# Antibody variants against a Caudoviricetes tail assembly chaperone

Target, the tail assembly chaperone from Caudoviricetes: MERKTTITIGDTEYEAQLARVKETHLGYEDHGIFSLNIAFEGVHGSWGQGTGHRIIESPEAMFHWVKLLVSFFGSYAKWEDIAGKECFVLREGFSGPIVGLVSKVKDEALLFSEISAQIVAAEEAKS

Starting antibody Fv, numbered sequentially along each chain: VH: QVQLVQSGAEVKKPGASVKVSCKAFGYTDSYNYIHWVRQAPGQGLEWVGWIFDYDGDTNYAQKFQGRVTMTRDTSISTAYMELSRLRSDDTAVYYCARRDGAPPGLGIWGQGTMVTVSS VL: DIQMTQSPSSVSASVGDRVTIACRASESIGVRLNWYQQRPGKAPQLLIYAADLLNSGVPSRFSGSGSGTDFTLTINSLQPEDFATYYCQQTENYPWTFGGGTKLEIK

Co-folded model of the target and the binder:
């Protein structure tokens, strides 16, 4: 059975499930969009859900998304190494999109909205 | 905003034990690690270990293994660190600390508890 | 254990100066490097996480850089409240370890 729990980060309560990275994509998709995608599956195999992030919008987006995701899953790891890694995926309610990750073994969390905020802050600092 | 409030200063003799408390005020999450970090007078910071509030799991630095015990009482939102067989080089300020939201790192710190070990 | 070496151990500087503090890990820690500020008699405060990301409320004059084994904290246009001791910390492997500290003093 996939471990299901509720995790609160800041003031926000999330539905959390233990998951494994099934596969990853970093590159051009069929429609010519440069994207970063991670497909997750339940550790006991009963569900799958992908994420998608369009990182061609800026160099800052590419840098922050790739760096933080790779770093979350491994020290000095390659993008290719994150397949098979486990974490909790976070959702803001029943059957919602994956909005963040929590480490299975480290005291770390990664909220996608905070990555976006860092990108905006970095872009504003360069203007 | 979570605040961490620690128990008061302690003076102990070598060979004794000390138990420091760390009470959380404000909201509390079920997925929260309480870390313990100490600082000897005039010295740097040293990580002692953590306790996971949800299930009570612990992780101690090898240096303290066998002498430290971390516990918690979820009904009063309080974590404890007990250090036994005290010696003079255990004299330090002991801090509890935790993550502040999603960013990694210790964003919330208690005020510290001075533990003095002297004869 | 991963050893964290900070340099210099102390720096004298004036308000308005630019200060750079170095931190080296004995083995690669990726970007799992945090910086803390500690004022006398106070608990540490998180400044930077993930090597180069500013914690909420931290002024933009603080910046971090580095990955792998070599990291820096830079303070641009030093302010009176910045005179404190600074620590780096790795969170790659247990036990988590801190650098020895860099004391920033007023010239």
């Amino acid at each position: 059975m996939e471990r299901k729990t509720t995790i609160t980060i800041g003031d926000t309560e999330y539905e959390a499930q233990l998951a494994r990275v099934k596969e990853t994509h970093l590159g051009y998709e069929d429609h010519g969009i440069f994207s970063l995608n991670i497909a997750f599956e339940g550790v006991h195999g009963s569900w799958g859900q992908g994420t998608g992030h369009r990182i061609i919008e800026s160099p800052e987006a590419m840098f922050h998304w790739v760096k933080l995701l790779v770093s979350f899953f491994g020290s000095y790891a390659k993008w290719e190494d994150i397949a098979g890694k486990e974490c909790f995926v976070l959702r803001e309610g029943f059957s919602g999109p994956i909005v963040g990750l929590v480490s299975k073994v480290k005291d770390e969390a990664l909220l996608f909205s905070e990555i976006s905020a860092q990108i905006v802050a970095a872009e504003e600092a360069k203007s | 905003q979570v605040q961490l409030v620690q128990s008061g200063a302690e003076v102990k003799k070598p060979g004794a034990s000390v138990k420091v408390s760390c009470k959380a005020f404000g909201y509390t999450d079920s997925y929260n690690y309480i870390h313990w970090v100490r600082q000897a007078p005039g010295q740097g910071l040293e990580w002692v270990g953590w306790i996971f509030d949800y299930d009570g799991d612990t992780n101690y630095a090898q240096k303290f293994q066998g002498r430290v015990t971390m516990t918690r009482d979820t009904s009063i939102s309080t974590a404890y660190m007990e250090l036994s067989r005290l010696r003079s080089d255990d004299t330090a300020v002991y801090y509890c600390a935790r993550r502040d939201g999603a960013p990694p790192g210790l964003g919330i710190w208690g005020q510290g508890t001075m533990v003095t070990v002297s004869s | 254990d991963i050893q964290m070496t900070q340099s210099p151990s102390s720096v004298s500087a004036s308000v308005g100066d630019r200060v750079t503090i170095a931190c080296r890990a004995s083995e690669s820690i990726g970007v799992r490097l945090n910086w803390y500020q500690q004022r006398p008699g106070k608990a540490p405060q998180l400044l930077i996480y993930a090597a180069d990301l500013l914690n909420s409320g931290v002024p933009s004059r603080f910046s971090g850089s580095g990955s792998g084994t070599d990291f820096t904290l830079t303070i641009n246009s030093l302010q009176p409240e910045d005179f404190a001791t600074y620590y780096c910390q790795q969170t790659e492997n247990y036990p988590w370890t801190f650098g020895g500290g860099t004391k920033l003093e007023i010239k």

All structures and binding effects described here are computed, not measured.

(1) Light L53E vs. the starting design, our first incumbent: predicted weaker. Light Leu53, in CDR-L2, rests against target Leu68 and Gln118, whereas the glutamate finds no lasting partner. The pose shifts, and heavy Ala102 leaves target Ala109 and Leu111. A charge probably suits this partly hydrophobic patch poorly, and the swap is dropped.

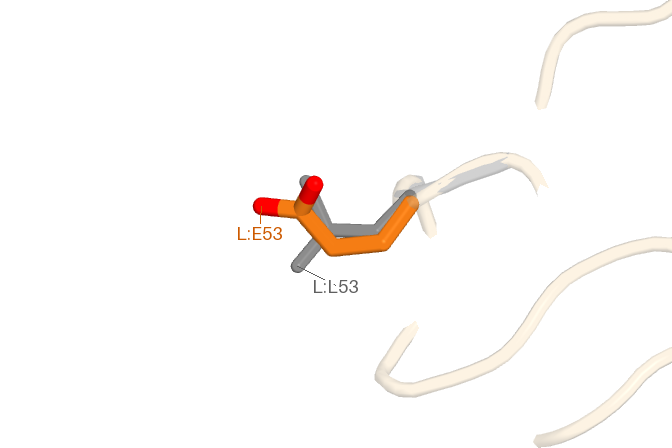
Light L53E, with the old binder laid onto the new pose, the old side chain gray and the new one orange; target residues, blue in other close-ups, are too distant to draw. The close-ups each come from a single predicted structure, whose polar contacts are dashed; some don't hold up in repeat predictions, and the text doesn't count them.

(2) The way I see it, light R32Y is a large loss for predicted binding. Light Arg32, in CDR-L1, hydrogen-bonds to the backbone of target Ser71 and Phe72 and forms a salt bridge with target Glu108. The mutant has no reliable pose to inspect, but a rigid, neutral ring is unlikely to do both jobs. The incumbent stays.

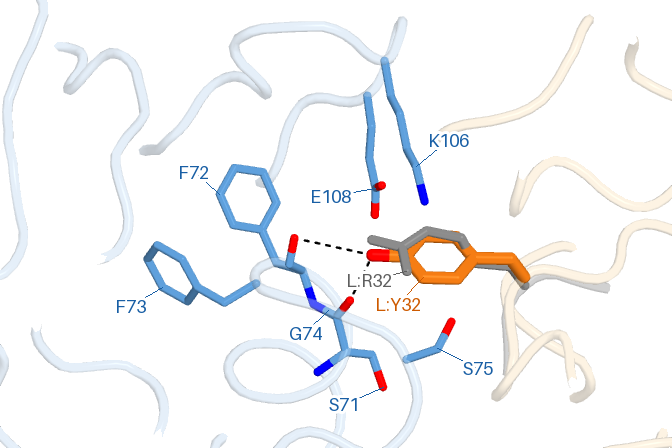
Light R32Y beside target Ser71, Phe72, Lys106 and Glu108.

(3) As a result of light R32L, much predicted affinity is lost. Again the antibody cannot be placed with confidence. Leucine's side chain has neither charge nor hydrogen-bond donors, so hydrophobic bulk seems a poor substitute for the arginine, which is kept.

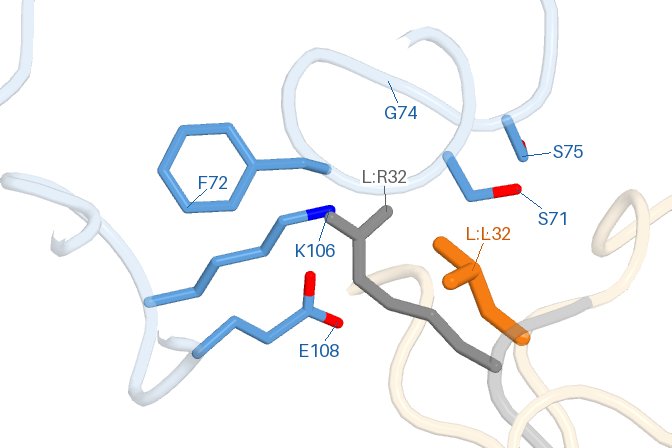
Light R32L beside target Ser71, Phe72, Lys106 and Glu108.

(4) Light W96M vs. the incumbent: predicted stronger. Light Trp96, in CDR-L3, only grazes target Asp107, and methionine makes no stable contact. Heavy Ser30 also loses its hydrogen bond to the backbone of target Thr6. The contacts do not explain the gain, but this mutant becomes the incumbent.

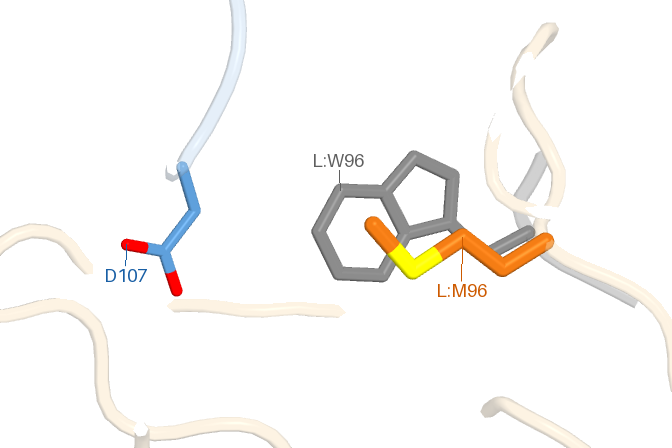
Light W96M beside target Asp107.

(5) The way I see it, light T91S is a non-event for predicted binding. Both side chains at this CDR-L3 position merely brush target Lys106 and Glu108, so threonine's extra methyl group appears to contribute little. The swap is not carried forward.

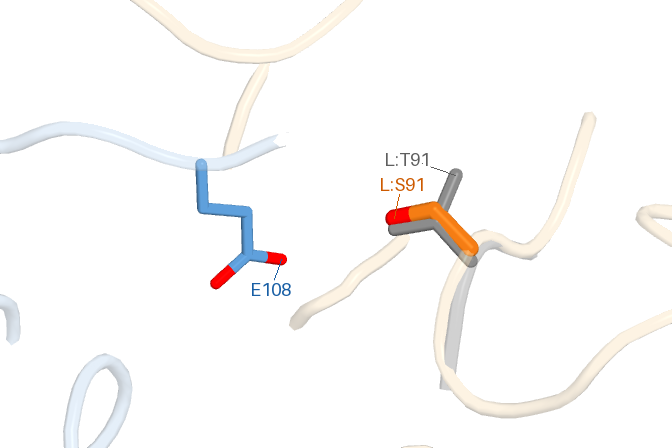
Light T91S beside target Glu108.

(6) As a result of light R32N, predicted affinity is lost. Asparagine hydrogen-bonds to target Ser71 but gives up the bond to the target's Phe72 backbone and the salt bridge to its Glu108. Light Glu92 also loses a hydrogen bond to target Lys106. The new side chain is probably too short and too neutral for this site, and the incumbent holds.

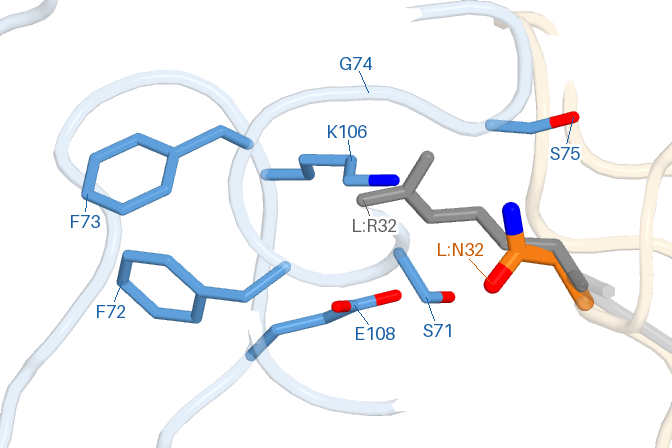
Light R32N beside target Ser71, Phe72 and Glu108.

(7) Heavy D29S vs. the incumbent: predicted stronger. This CDR-H1 residue lies against target Thr8 both before and after the swap, so the contacts offer no clear reason. The mutant, carrying heavy Ser29 and light Met96, is the new incumbent.

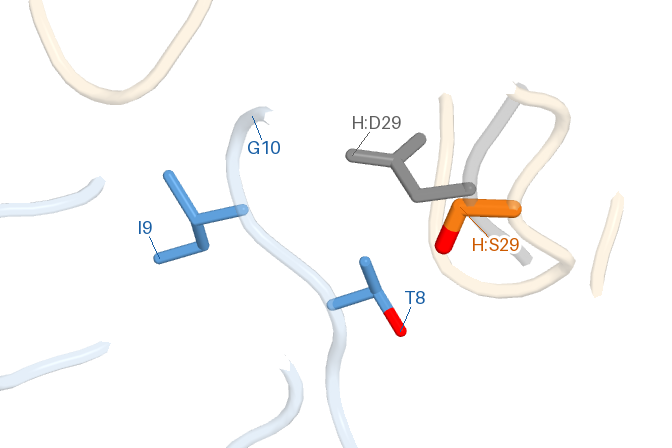
Heavy D29S beside target Thr8, Ile9 and Gly10.

(8) I read heavy S29D/P103K with light M96Y as a gain for predicted binding. The restored heavy Asp29 now spans target Thr8, Ile9 and Gly10 and hydrogen-bonds to that glycine's backbone. Nearby, heavy Tyr27 meets target Gly10, and heavy Ser30 pairs backbone to backbone with target Thr8. Heavy Lys103, in CDR-H3, leans on target Glu114 as the proline did, with complementary charge but no modelled salt bridge. Light Tyr96 just skims target Lys106 and Asp107. Closer pairing along the target strand may explain the gain, though no single swap can take the credit. All three pass into the incumbent.

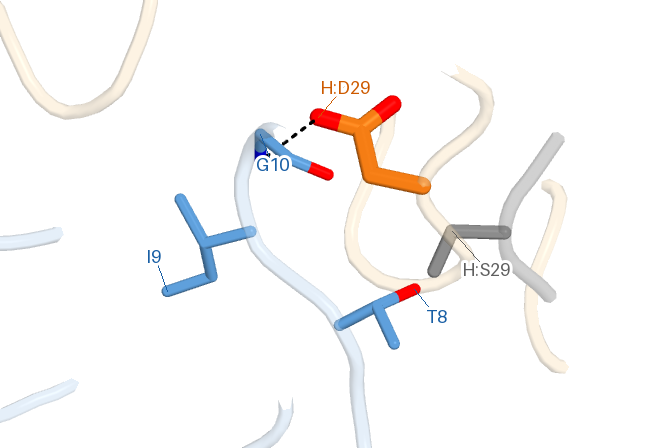
Heavy S29D beside target Thr8, Ile9 and Gly10.

(9) As a result of heavy K103P with light R32H/N93D, predicted affinity falls sharply. Light His32 bonds to target Ser71 but lacks arginine's links to target Phe72 and Glu108. Heavy Pro103 still touches target Glu114, light Asp93 loses a faint contact with target Lys106, and CDR-H1 loses backbone pairing with target Thr8. The missing arginine is a likely cause, given the earlier single swaps, but is not isolated here. None of these swaps is kept.

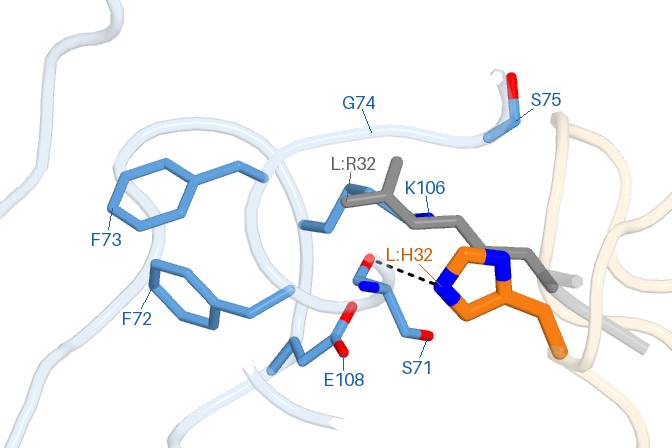
Light R32H beside target Ser71, Phe72, Ser75 and Glu108.

(10) Light R32N vs. the current incumbent: predicted far weaker. As in mutant 6, asparagine offers only a hydrogen bond to target Ser71. This time heavy Asp29 also loses its hold on target Thr8 and Ile9 and its bond to the target's Gly10 backbone. Losing a light-chain anchor may therefore loosen the heavy chain too. Arginine stays.

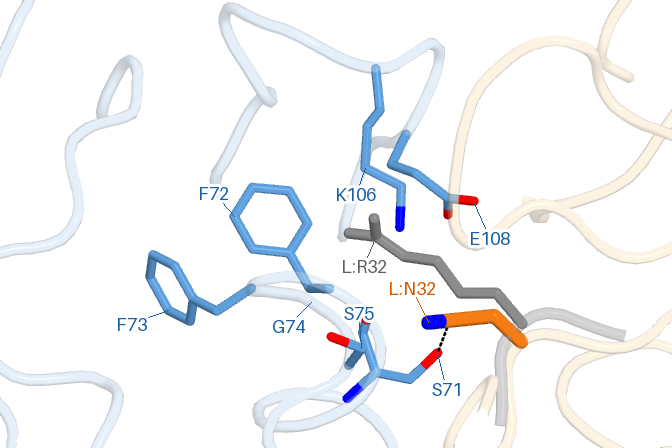
Light R32N with target Ser71, Phe72, Lys106 and Glu108.

(11) The way I see it, heavy D29W/F52L with light R32Q is a loss for predicted binding. Light Gln32 hydrogen-bonds to target Ser71 and Glu108, but a neutral amide cannot form a salt bridge. Heavy Trp29 keeps none of aspartate's contacts, heavy Leu52 in CDR-H2 loses phenylalanine's contact with target Met1, and the backbone pairing with target Thr8 breaks. Any of these could contribute, and the incumbent is unchanged.

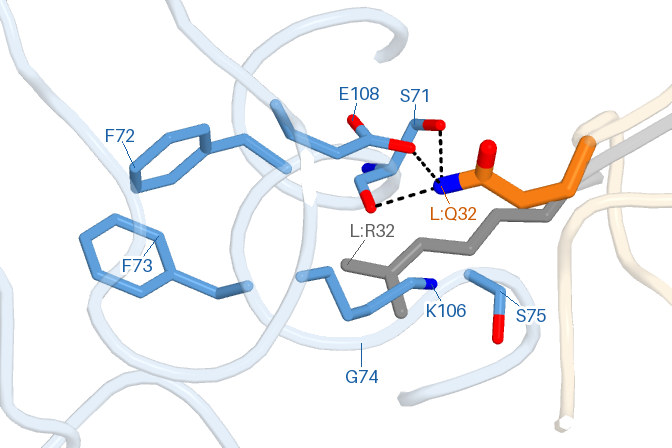
Light R32Q beside target Ser71, Phe72 and Glu108.

(12) As a result of light A50S, predicted affinity is neither gained nor lost. This CDR-L2 residue hydrogen-bonds to target Lys67 through its own backbone, which either amino acid can supply. The added hydroxyl finds no target partner, and alanine remains.

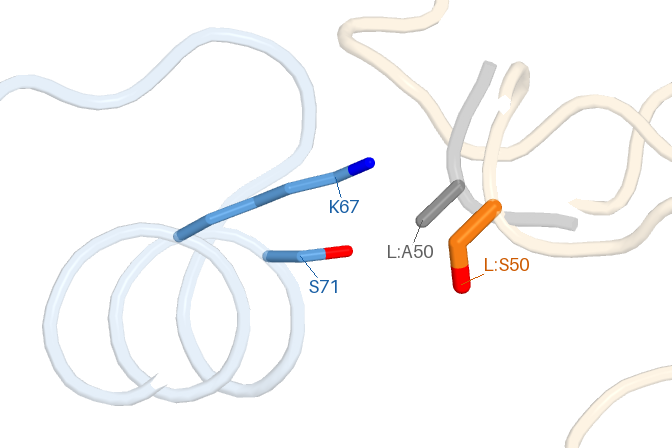
Light A50S beside target Lys67 and Ser71.

(13) Light Y96P vs. the incumbent: predicted roughly equivalent. Proline gives up tyrosine's glancing contacts with target Lys106 and Asp107, and light Tyr94 loses its bond to the backbone of target Val105, while heavy Tyr33 picks up target Lys106. Direct contact from light position 96 seems to matter little. The incumbent keeps its tyrosine.

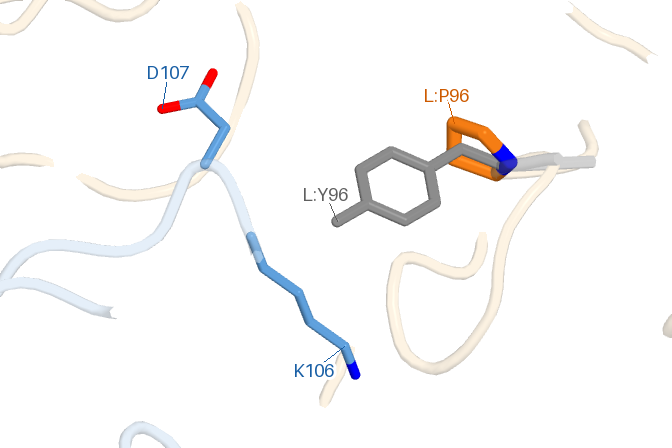
Light Y96P beside target Lys106 and Asp107.

(14) I read heavy D29I as a large loss for predicted binding. Isoleucine retains none of aspartate's contacts with target Thr8, Ile9 and Gly10, and heavy Ser30 and Tyr31 both lose their backbone pairing with target Thr8. Since serine also does well here, the position probably needs a small polar residue more than a negative charge. The swap is discarded.

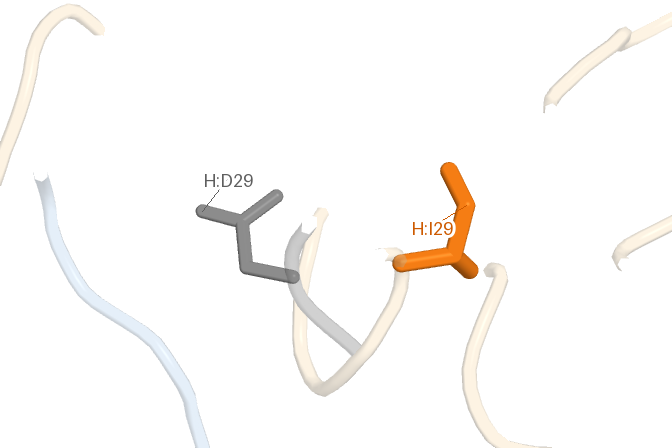
Heavy D29I, with the old binder laid onto the new pose and no target residue near enough to draw.

(15) With light G30L, predicted affinity is essentially unchanged. Leucine turns a marginal CDR-L1 contact with target Ser75 into real packing, but heavy Lys103 slips off target Glu114, and light Tyr94 off target Lys106. These changes may cancel out. Glycine is retained.

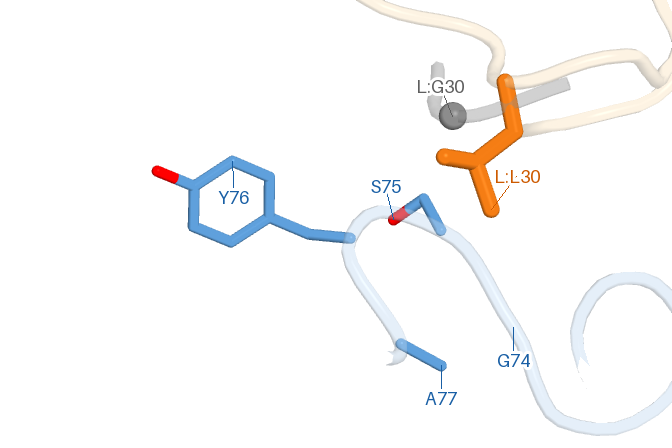
Light G30L beside target Gly74, Ser75, Tyr76 and Ala77.

(16) Heavy Y33T/H35R/A102Y vs. the incumbent: predicted far weaker. In the incumbent, heavy Tyr33 presses against target Asp107, heavy His35 hydrogen-bonds to it, and heavy Ala102 sits on target Leu111. The mutant yields no trustworthy pose. Removing a ring and enlarging two other contact residues could spoil the fit, but the effects cannot be separated. All three swaps are dropped.

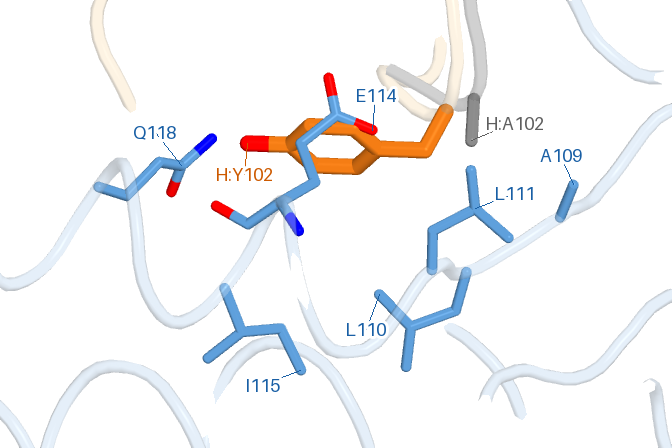
Heavy A102Y, with the mutant laid onto the earlier design's pose, beside target Ala109, Leu111, Glu114 and Gln118.

(17) The way I see it, heavy Y33F with light R32K/Y94D is a non-event for predicted binding. Light Lys32 preserves the salt bridge to target Glu108 and the bond to the target's Ser71 backbone, though not the one to its Phe72. Heavy Phe33 still covers target Asp107 and adds target Lys106, while light Asp94 loses tyrosine's contacts with target Val105 and Lys106. A long, positive side chain appears able to stand in for arginine, although the other swaps could mask a cost. The incumbent stands.

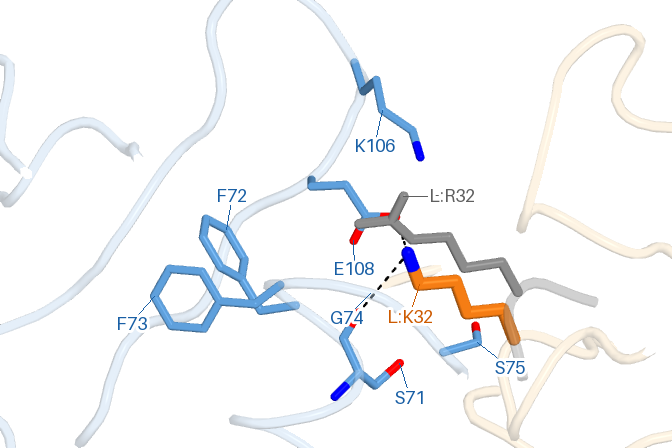
Light R32K beside target Ser71, Phe72, Lys106 and Glu108.

The best design overall is mutant 8, which has a confidently modelled interface and is predicted to bind far better than the start. Because heavy position 29 returns to aspartate, its only net swaps are heavy P103K and light W96Y.

Final design: VH: QVQLVQSGAEVKKPGASVKVSCKAFGYTDSYNYIHWVRQAPGQGLEWVGWIFDYDGDTNYAQKFQGRVTMTRDTSISTAYMELSRLRSDDTAVYYCARRDGAKPGLGIWGQGTMVTVSS VL: DIQMTQSPSSVSASVGDRVTIACRASESIGVRLNWYQQRPGKAPQLLIYAADLLNSGVPSRFSGSGSGTDFTLTINSLQPEDFATYYCQQTENYPYTFGGGTKLEIK

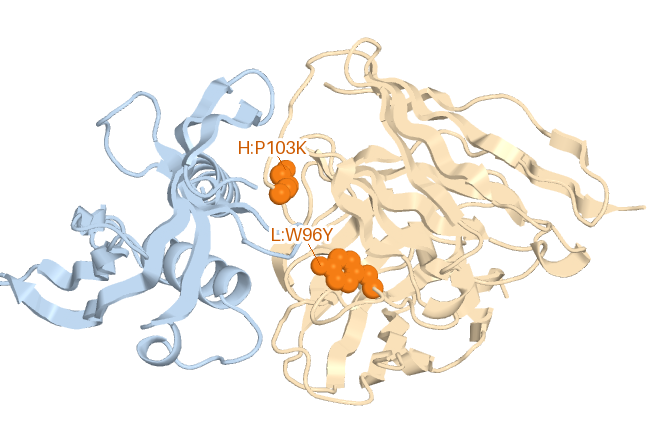
The final complex, with the target pale blue, the binder pale orange, and the side chains of heavy P103K and light W96Y as orange spheres.

Against this target, the predictions most consistently favor a long, positive side chain at light 32, able to reach both the target's Ser71 backbone and its Glu108. Arginine serves despite the like charge of nearby target Lys106, and lysine may serve too. At heavy 29 they favor a small polar residue, aspartate or serine, with neighboring heavy Ser30 and Tyr31 pairing with the backbone of target Thr8 in the best design. At light 53 they prefer leucine, against target Leu68, to glutamate.

The best design also surrounds target Asp107 with heavy Tyr33, His35 and Arg99, and pairs light Asp52 with target Lys67, although none of these is tested alone. Heavy Lys103 and light Tyr96 belong to the favored combination, but their separate contributions are unknown. Light 96 appears better without tryptophan, and light 30, 50 and 91 tolerate the swaps tried without benefit.

The predictions argue against neutral residues at light 32, bulky hydrophobic ones at heavy 29, a negative charge at light 53, and the combined heavy Y33T/H35R/A102Y change.